# Point mutations in a minibinder against a Flavobacterium OmpA family protein

A phenylalanine projecting from a loop marked one end of the binding site on the target, an OmpA family protein from an unclassified Flavobacterium. Beside it ran a helix bearing a tryptophan, several small residues and several basic ones. All structures and effects described here were computed rather than measured.

Target sequence (possibly one domain of the protein): KIIYFDLDKSFIRPDDALELVKIVDVMEQNPTMEIDVRSHTDCRQTAAYNAALSDRRAKSTMAWLISKGIAKNRLTGKGYGESQLVNDCGCEPTNQSNCSEEQHQANRRSEFIITKL

Starting binder, 92 residues: MSVEELAQNFVDKTNSKSADVKDLTFEQALAAKAMGKTMVEAIEKMLSEGMPEDEDIDWLVDQSKILLELEEEDDLREQIKVVKALAKEILQ

The binder laid its third and fourth helices across the target's Phe11 loop and the helix bearing Ala63 and Trp64. Each mutant was made from, and compared with, the best design up to that point, called the parent sequence.

## D56W and A85R

Binder Asp56, in helix 3, formed a salt bridge with target Lys72, and binder Ala85, in helix 4, rested against target Ser67. With D56W and A85R, the predicted hold on the target became far looser, and the parent sequence was kept. No reliable bound arrangement emerged. Loss of the salt bridge or crowding by arginine could each have been responsible.

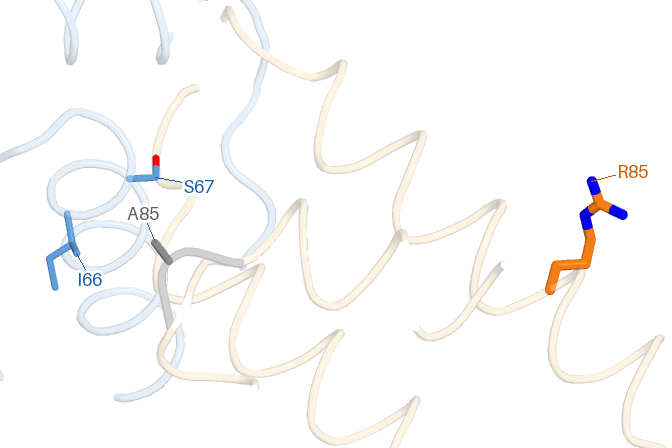
A85R laid onto the parent's pose near target Ile66 and Ser67, with the old side chain gray, the new one orange and target residues blue. These views use one predicted model apiece and draw its polar contacts as dashes; some don't hold up in repeat predictions, and the text doesn't count them.

## D56Y and V82Y

D56Y replaced the same partner of target Lys72, while V82Y altered a helix 4 valine that lay against target Ala63 and Trp64. Relative to the parent, predicted binding was far weaker, and both mutations were dropped. The binder could not be placed with confidence. Tyrosine may have been too large at position 82, but its effect could not be separated from the loss of Asp56.

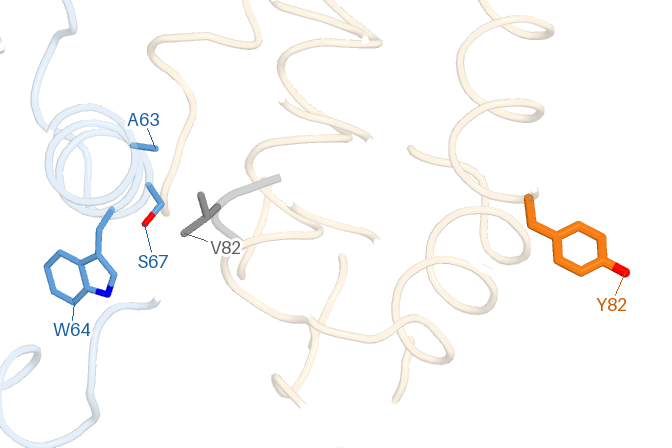
V82Y laid onto the parent's pose near target Ala63, Trp64 and Ser67.

## E78V

Binder Glu78, in helix 4, hydrogen-bonded to target Trp64 and paired with target Lys68. Our model estimated that E78V left binding about the same, so the parent stood. The valine touched target Ile12 instead, and binder Gln63 lost contact with target Ala63. Either the glutamate's polar contacts contributed little or the new nonpolar contact made up for them.

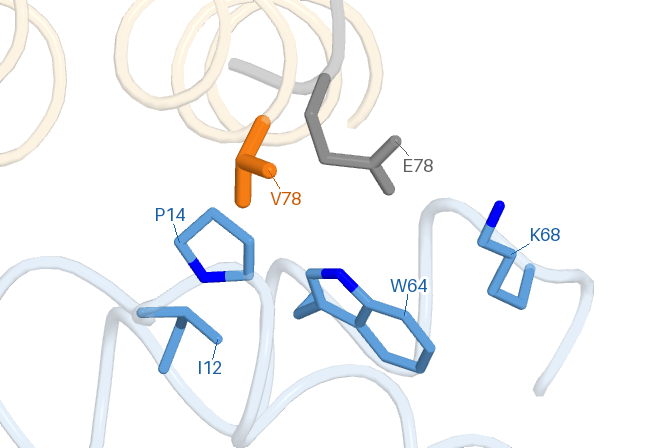
E78V with target Ile12, Pro14, Trp64 and Lys68.

## V82L

V82L added one carbon to the binder side chain facing target Ala63 and Trp64. The modelled hold was looser, and valine was retained. No dependable pose was found. Since leucine is also hydrophobic, the likely difficulty was its longer reach or different branching in a closely fitted space.

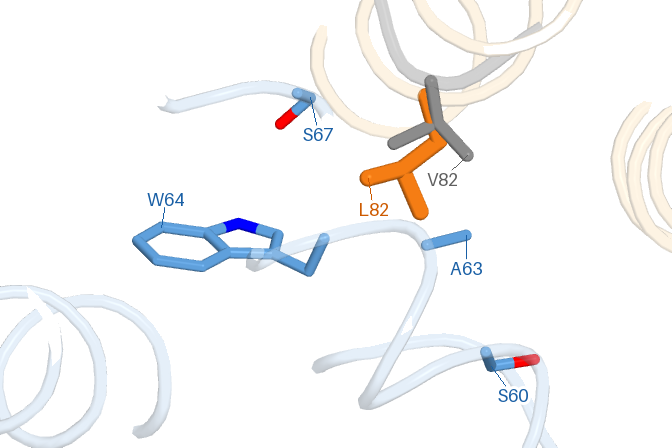
V82L with target Ser60, Ala63, Trp64 and Ser67.

## E78A and Q79R

E78A removed the binder's links to target Trp64 and Lys68, and Q79R replaced a neighboring glutamine that only grazed target Phe11. Against the parent, this mutant was predicted to be far weaker and was discarded. Its position on the target was uncertain. Because valine had been tolerated at position 78, suspicion fell on arginine, which added bulk and positive charge opposite an already basic surface.

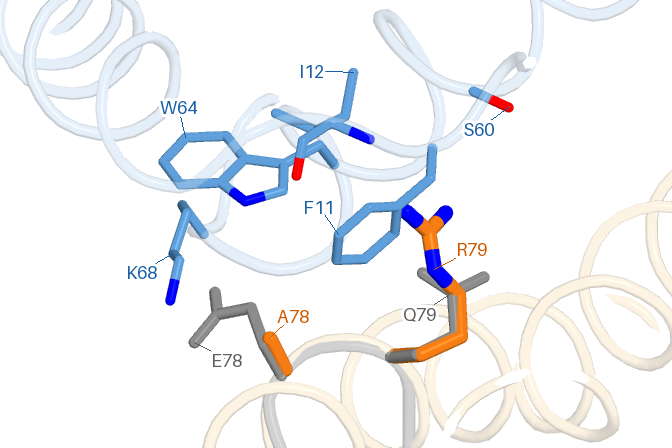
Q79R and E78A laid onto the parent's pose near target Phe11, Ile12, Ser60, Trp64 and Lys68.

## L86H

Binder Leu86, in helix 4, sat against target Ala63. Our model estimated that L86H greatly diminished binding, and the parent was unchanged. The complex had no well-defined pose. A polar, rigid ring was probably a poor partner for the alanine's methyl group, which offers no hydrogen bond.

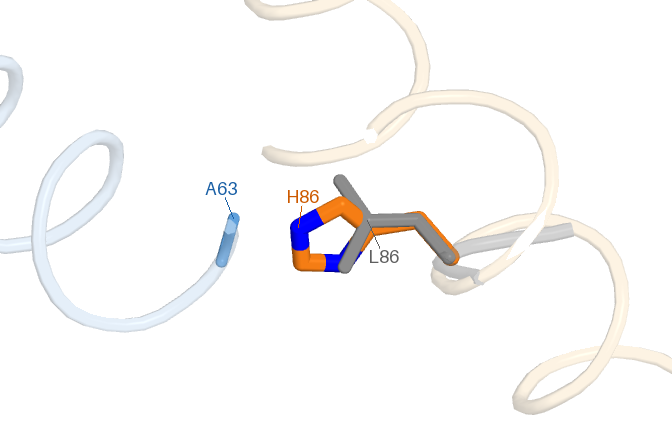
L86H laid onto the parent's pose near target Ala63.

## L86G

L86G removed altogether the binder side chain covering target Ala63. The computed hold became far looser, so leucine stayed. Again no trustworthy pose resulted. Glycine presumably left a gap in the interface and may also have destabilized helix 4.

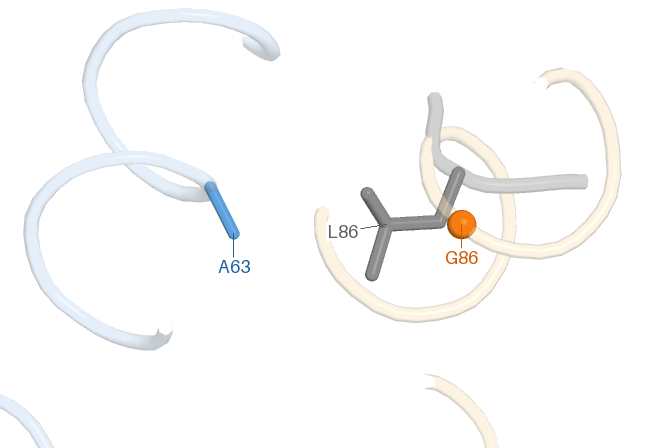
L86G with target Ala63.

## Q63E

Binder Gln63, in helix 3, hydrogen-bonded to target Ser60 and lay against both that serine and target Ala63. Compared with the parent, Q63E was predicted to bind far more strongly, and it became the new parent sequence. Glutamate made the same contacts, so these alone did not explain the gain. It has nearly the shape of glutamine but carries a negative charge, which may have strengthened the hydrogen bond and complemented nearby target Arg56 and Lys59.

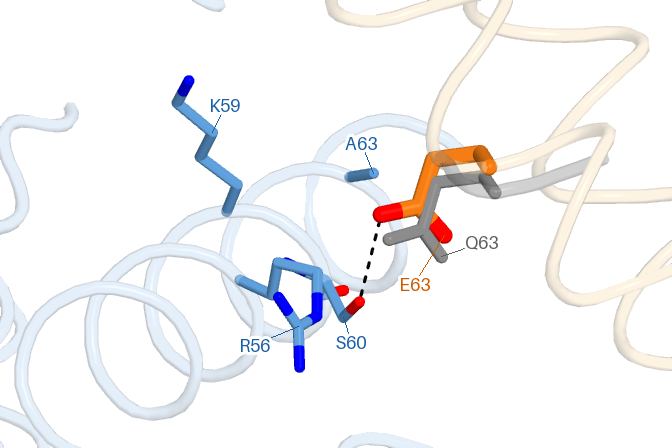
Q63E with target Arg56, Lys59, Ser60 and Ala63.

## L86F

L86F put an aromatic ring in place of the binder leucine touching target Ala63. Our model estimated that it diminished binding, and it was not carried forward.

The ring reached target Ile66 as well as Ala63. Binder Asp62 gained a salt bridge with target Lys59, and binder Val82 met target Ser67. However, binder Glu63 lost its hydrogen bond to target Ser60, and binder Trp59 lost both its hydrogen bond to the target Lys59 backbone and its contact with target Lys72. The larger side chain seemed to have shifted the binder at the expense of helix 3.

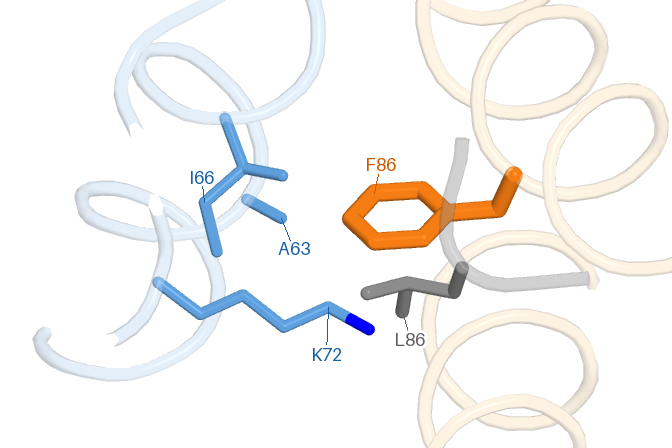
L86F with target Ala63, Ile66 and Lys72.

## A85I and L86V

In the parent, binder Ala85 touched target Ile66 and Ser67, while binder Leu86 touched target Ala63. With A85I and L86V, the predicted hold was far looser, and the pair was rejected. No convincing pose remained. Isoleucine may have crowded the target helix or valine may have fallen short of it, and both β-branched residues are less suited to a helix than those they replaced.

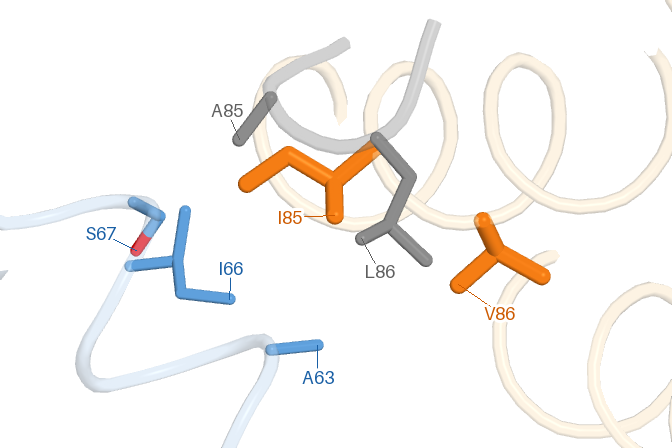
A85I and L86V with target Ala63, Ile66 and Ser67.

## D62S and E78A

Binder Asp62, in helix 3, had no consistent partner, whereas binder Glu78 engaged target Trp64 and Lys68. The mutant carrying D62S and E78A was roughly equivalent to the parent in predicted binding and was not adopted. The serine brushed target Arg56, and the alanine made no lasting contact. This suggested again that Glu78 was dispensable, and that Q79R had been the main problem in the earlier pairing.

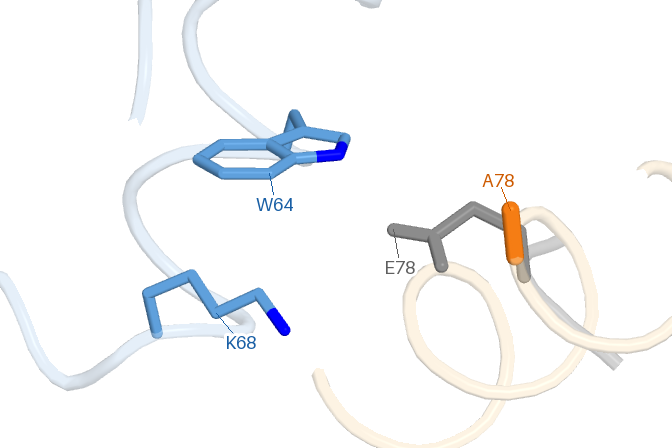
E78A with target Trp64 and Lys68.

## I66F

Binder Ile66, in helix 3, lightly touched target Ser10, Phe11 and Ser60. Our model estimated that I66F greatly diminished binding, so isoleucine was kept. The new ring did lie against target Phe11, and the contacts gave no clear explanation. It may have been too bulky for the space between the target's loop and helix.

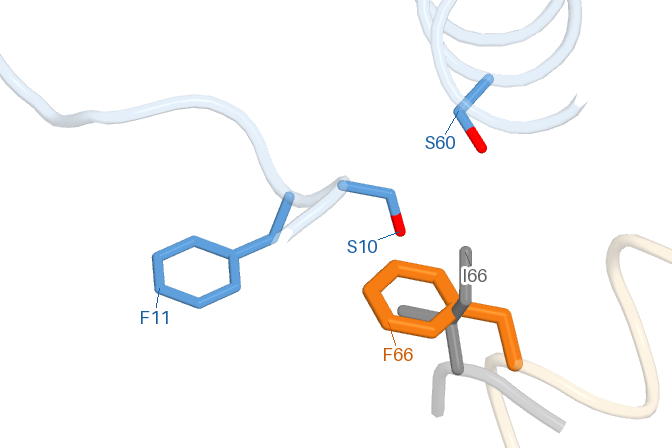
I66F with target Ser10, Phe11 and Ser60.

## D75M and E78Q

Binder Asp75, in helix 4, lay against target Phe11, and binder Glu78 still bonded to target Trp64 and Lys68. With D75M and E78Q, the predicted hold tightened, and both mutations entered the parent sequence.

Methionine covered target Pro14 as well as Phe11. Glutamine rested on target Trp64 and hydrogen-bonded to target Ser67 and Lys68. A flexible nonpolar chain plausibly suited the two rings better than a carboxylate, while the amide preserved polar contact. Neither mutation was tested alone, so the credit belonged to the pair.

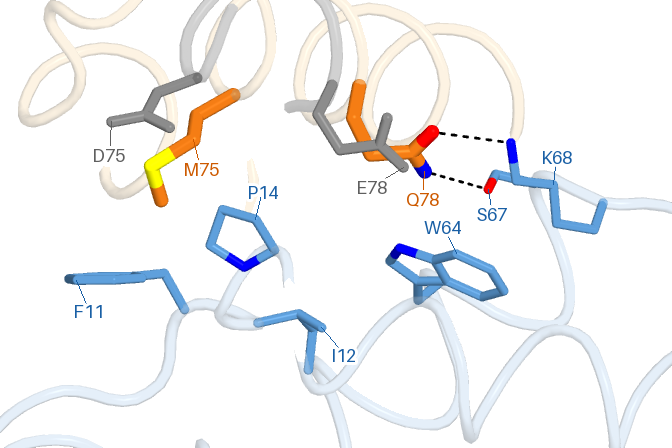
E78Q and D75M with target Phe11, Ile12, Pro14, Trp64, Ser67 and Lys68.

## E55D and E89D

E55D and E89D shortened two binder glutamates. Glu55, in helix 3, formed a salt bridge with target Lys59, while Glu89, in helix 4, only skimmed target Ile66 and Lys72. Predicted binding was about equivalent to that of the parent, which was retained. Asp55 had no stable partner, but Asp89 paired with target Lys72, and binder Ile66 settled against target Phe11. The gains and the loss may have cancelled, or these peripheral salt bridges may have mattered little.

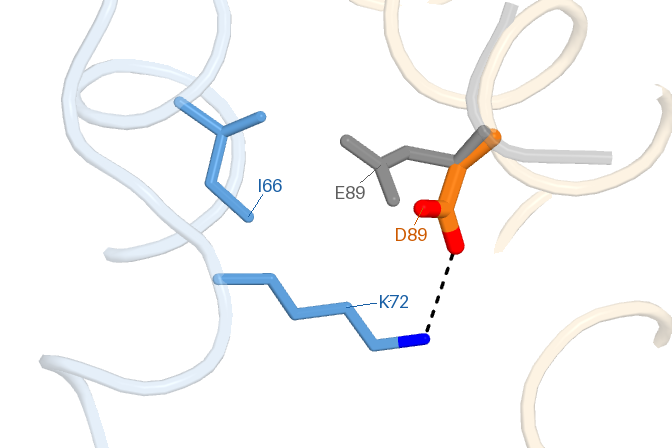
E89D with target Ile66 and Lys72.

## D62M

In this parent, binder Asp62 lay against target Arg56 and formed a salt bridge with it. Our model estimated that D62M did not appreciably change binding, and aspartate remained. Methionine ran alongside target Arg56 and Lys59, and binder Val82 gained contact with target Ser67. Packing on the long carbon chains of the basic residues apparently served about as well as charge pairing.

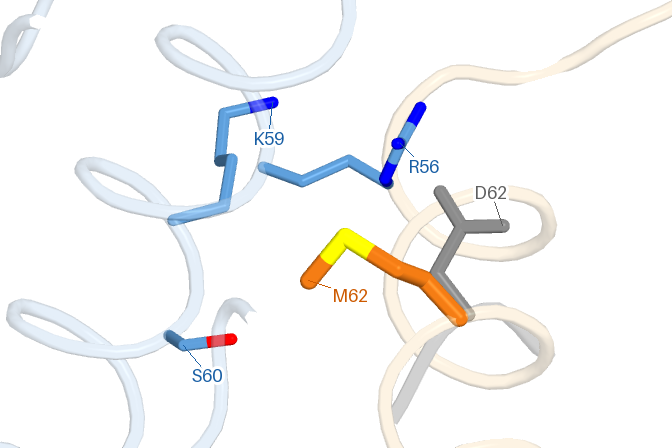
D62M with target Arg56, Lys59 and Ser60.

## D62Y and M75E

D62Y replaced the binder aspartate paired with target Arg56, and M75E replaced the binder methionine covering target Phe11 and Pro14. The modelled hold became far looser, and neither mutation was kept. Tyrosine stayed against target Arg56 and hydrogen-bonded to target Ser10, while glutamate touched target Phe11 but not Pro14. Returning a charge to that nonpolar patch was a plausible cost, although the tyrosine's bulk could also have contributed.

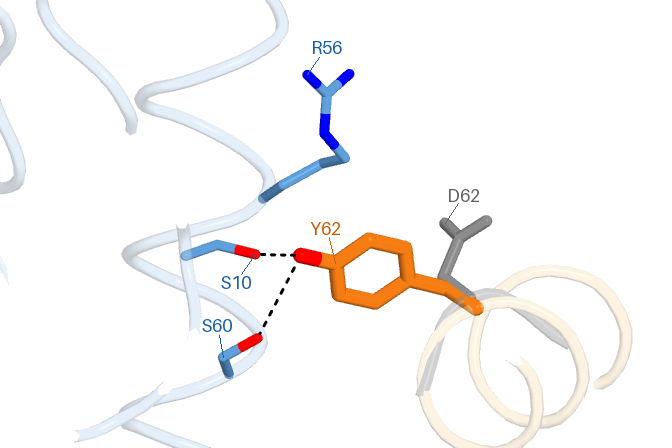
D62Y with target Ser10, Arg56 and Ser60.

## E55F

E55F replaced the binder glutamate that formed a salt bridge with target Lys59. Compared with the parent, predicted binding was stronger, and the mutation was adopted.

The phenylalanine lay against the same lysine, whose charge now paired with binder Asp62. Binder Glu63 gained a hydrogen bond to the backbone of target Ser60, and binder Ile66 gained contact with target Ser10. An aromatic face can accommodate both the carbon chain and the charge of lysine, so the mutation probably added packing while a neighbor took over the salt bridge.

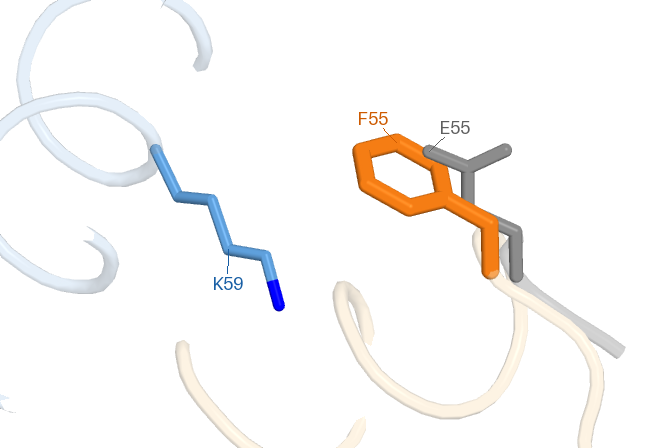
E55F with target Lys59.

## The resulting design and its interface

The best design carried E55F, Q63E, D75M and E78Q. It had a confidently modelled interface and was predicted to bind far better than the starting binder.

Final sequence: MSVEELAQNFVDKTNSKSADVKDLTFEQALAAKAMGKTMVEAIEKMLSEGMPEDFDIDWLVDESKILLELEEEDMLRQQIKVVKALAKEILQ

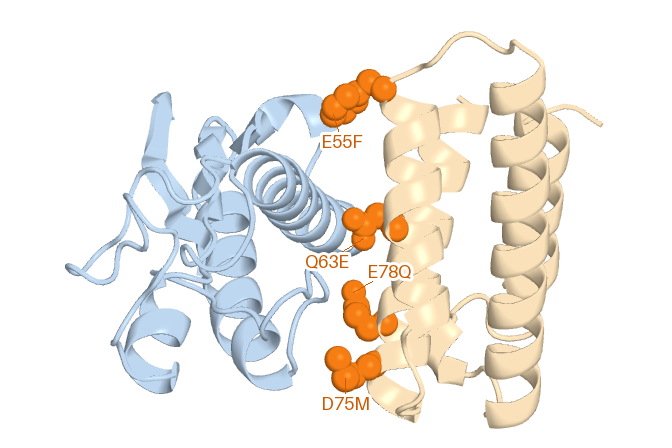
The whole final complex, with the target pale blue, the binder pale orange and side chains that differ from the start as orange spheres.

The predictions favored a closely fitted nonpolar center, with binder Val82, Ala85 and Leu86 against target Ala63, Ile66 and Ser67. Binder Trp59, which was never varied, spanned target Lys59, Met62, Ala63 and Ile66. At the target's Phe11 loop, they favored binder Ile66 over phenylalanine, with binder Leu70 alongside. Binder Met75 on target Phe11 and Pro14 was favored together with binder Gln78 on target Trp64.

Along the basic part of the target helix, the preferred binder residues were glutamate at position 63, bonded to target Ser60, and an aromatic ring at position 55, against target Lys59. Binder Asp56 and Glu69 paired with target Lys72 and Lys9, respectively, though their individual value was not established. Binder positions 62 and 78 tolerated some variety.

The predictions argued against enlarging binder Val82 or Ile66 and against trading binder Leu86 for a ring or for glycine. Less certainly, because these mutations came in pairs, they also disfavored bulk at binder position 85, arginine at 79, aromatics at 56 and a return to an acid at 75.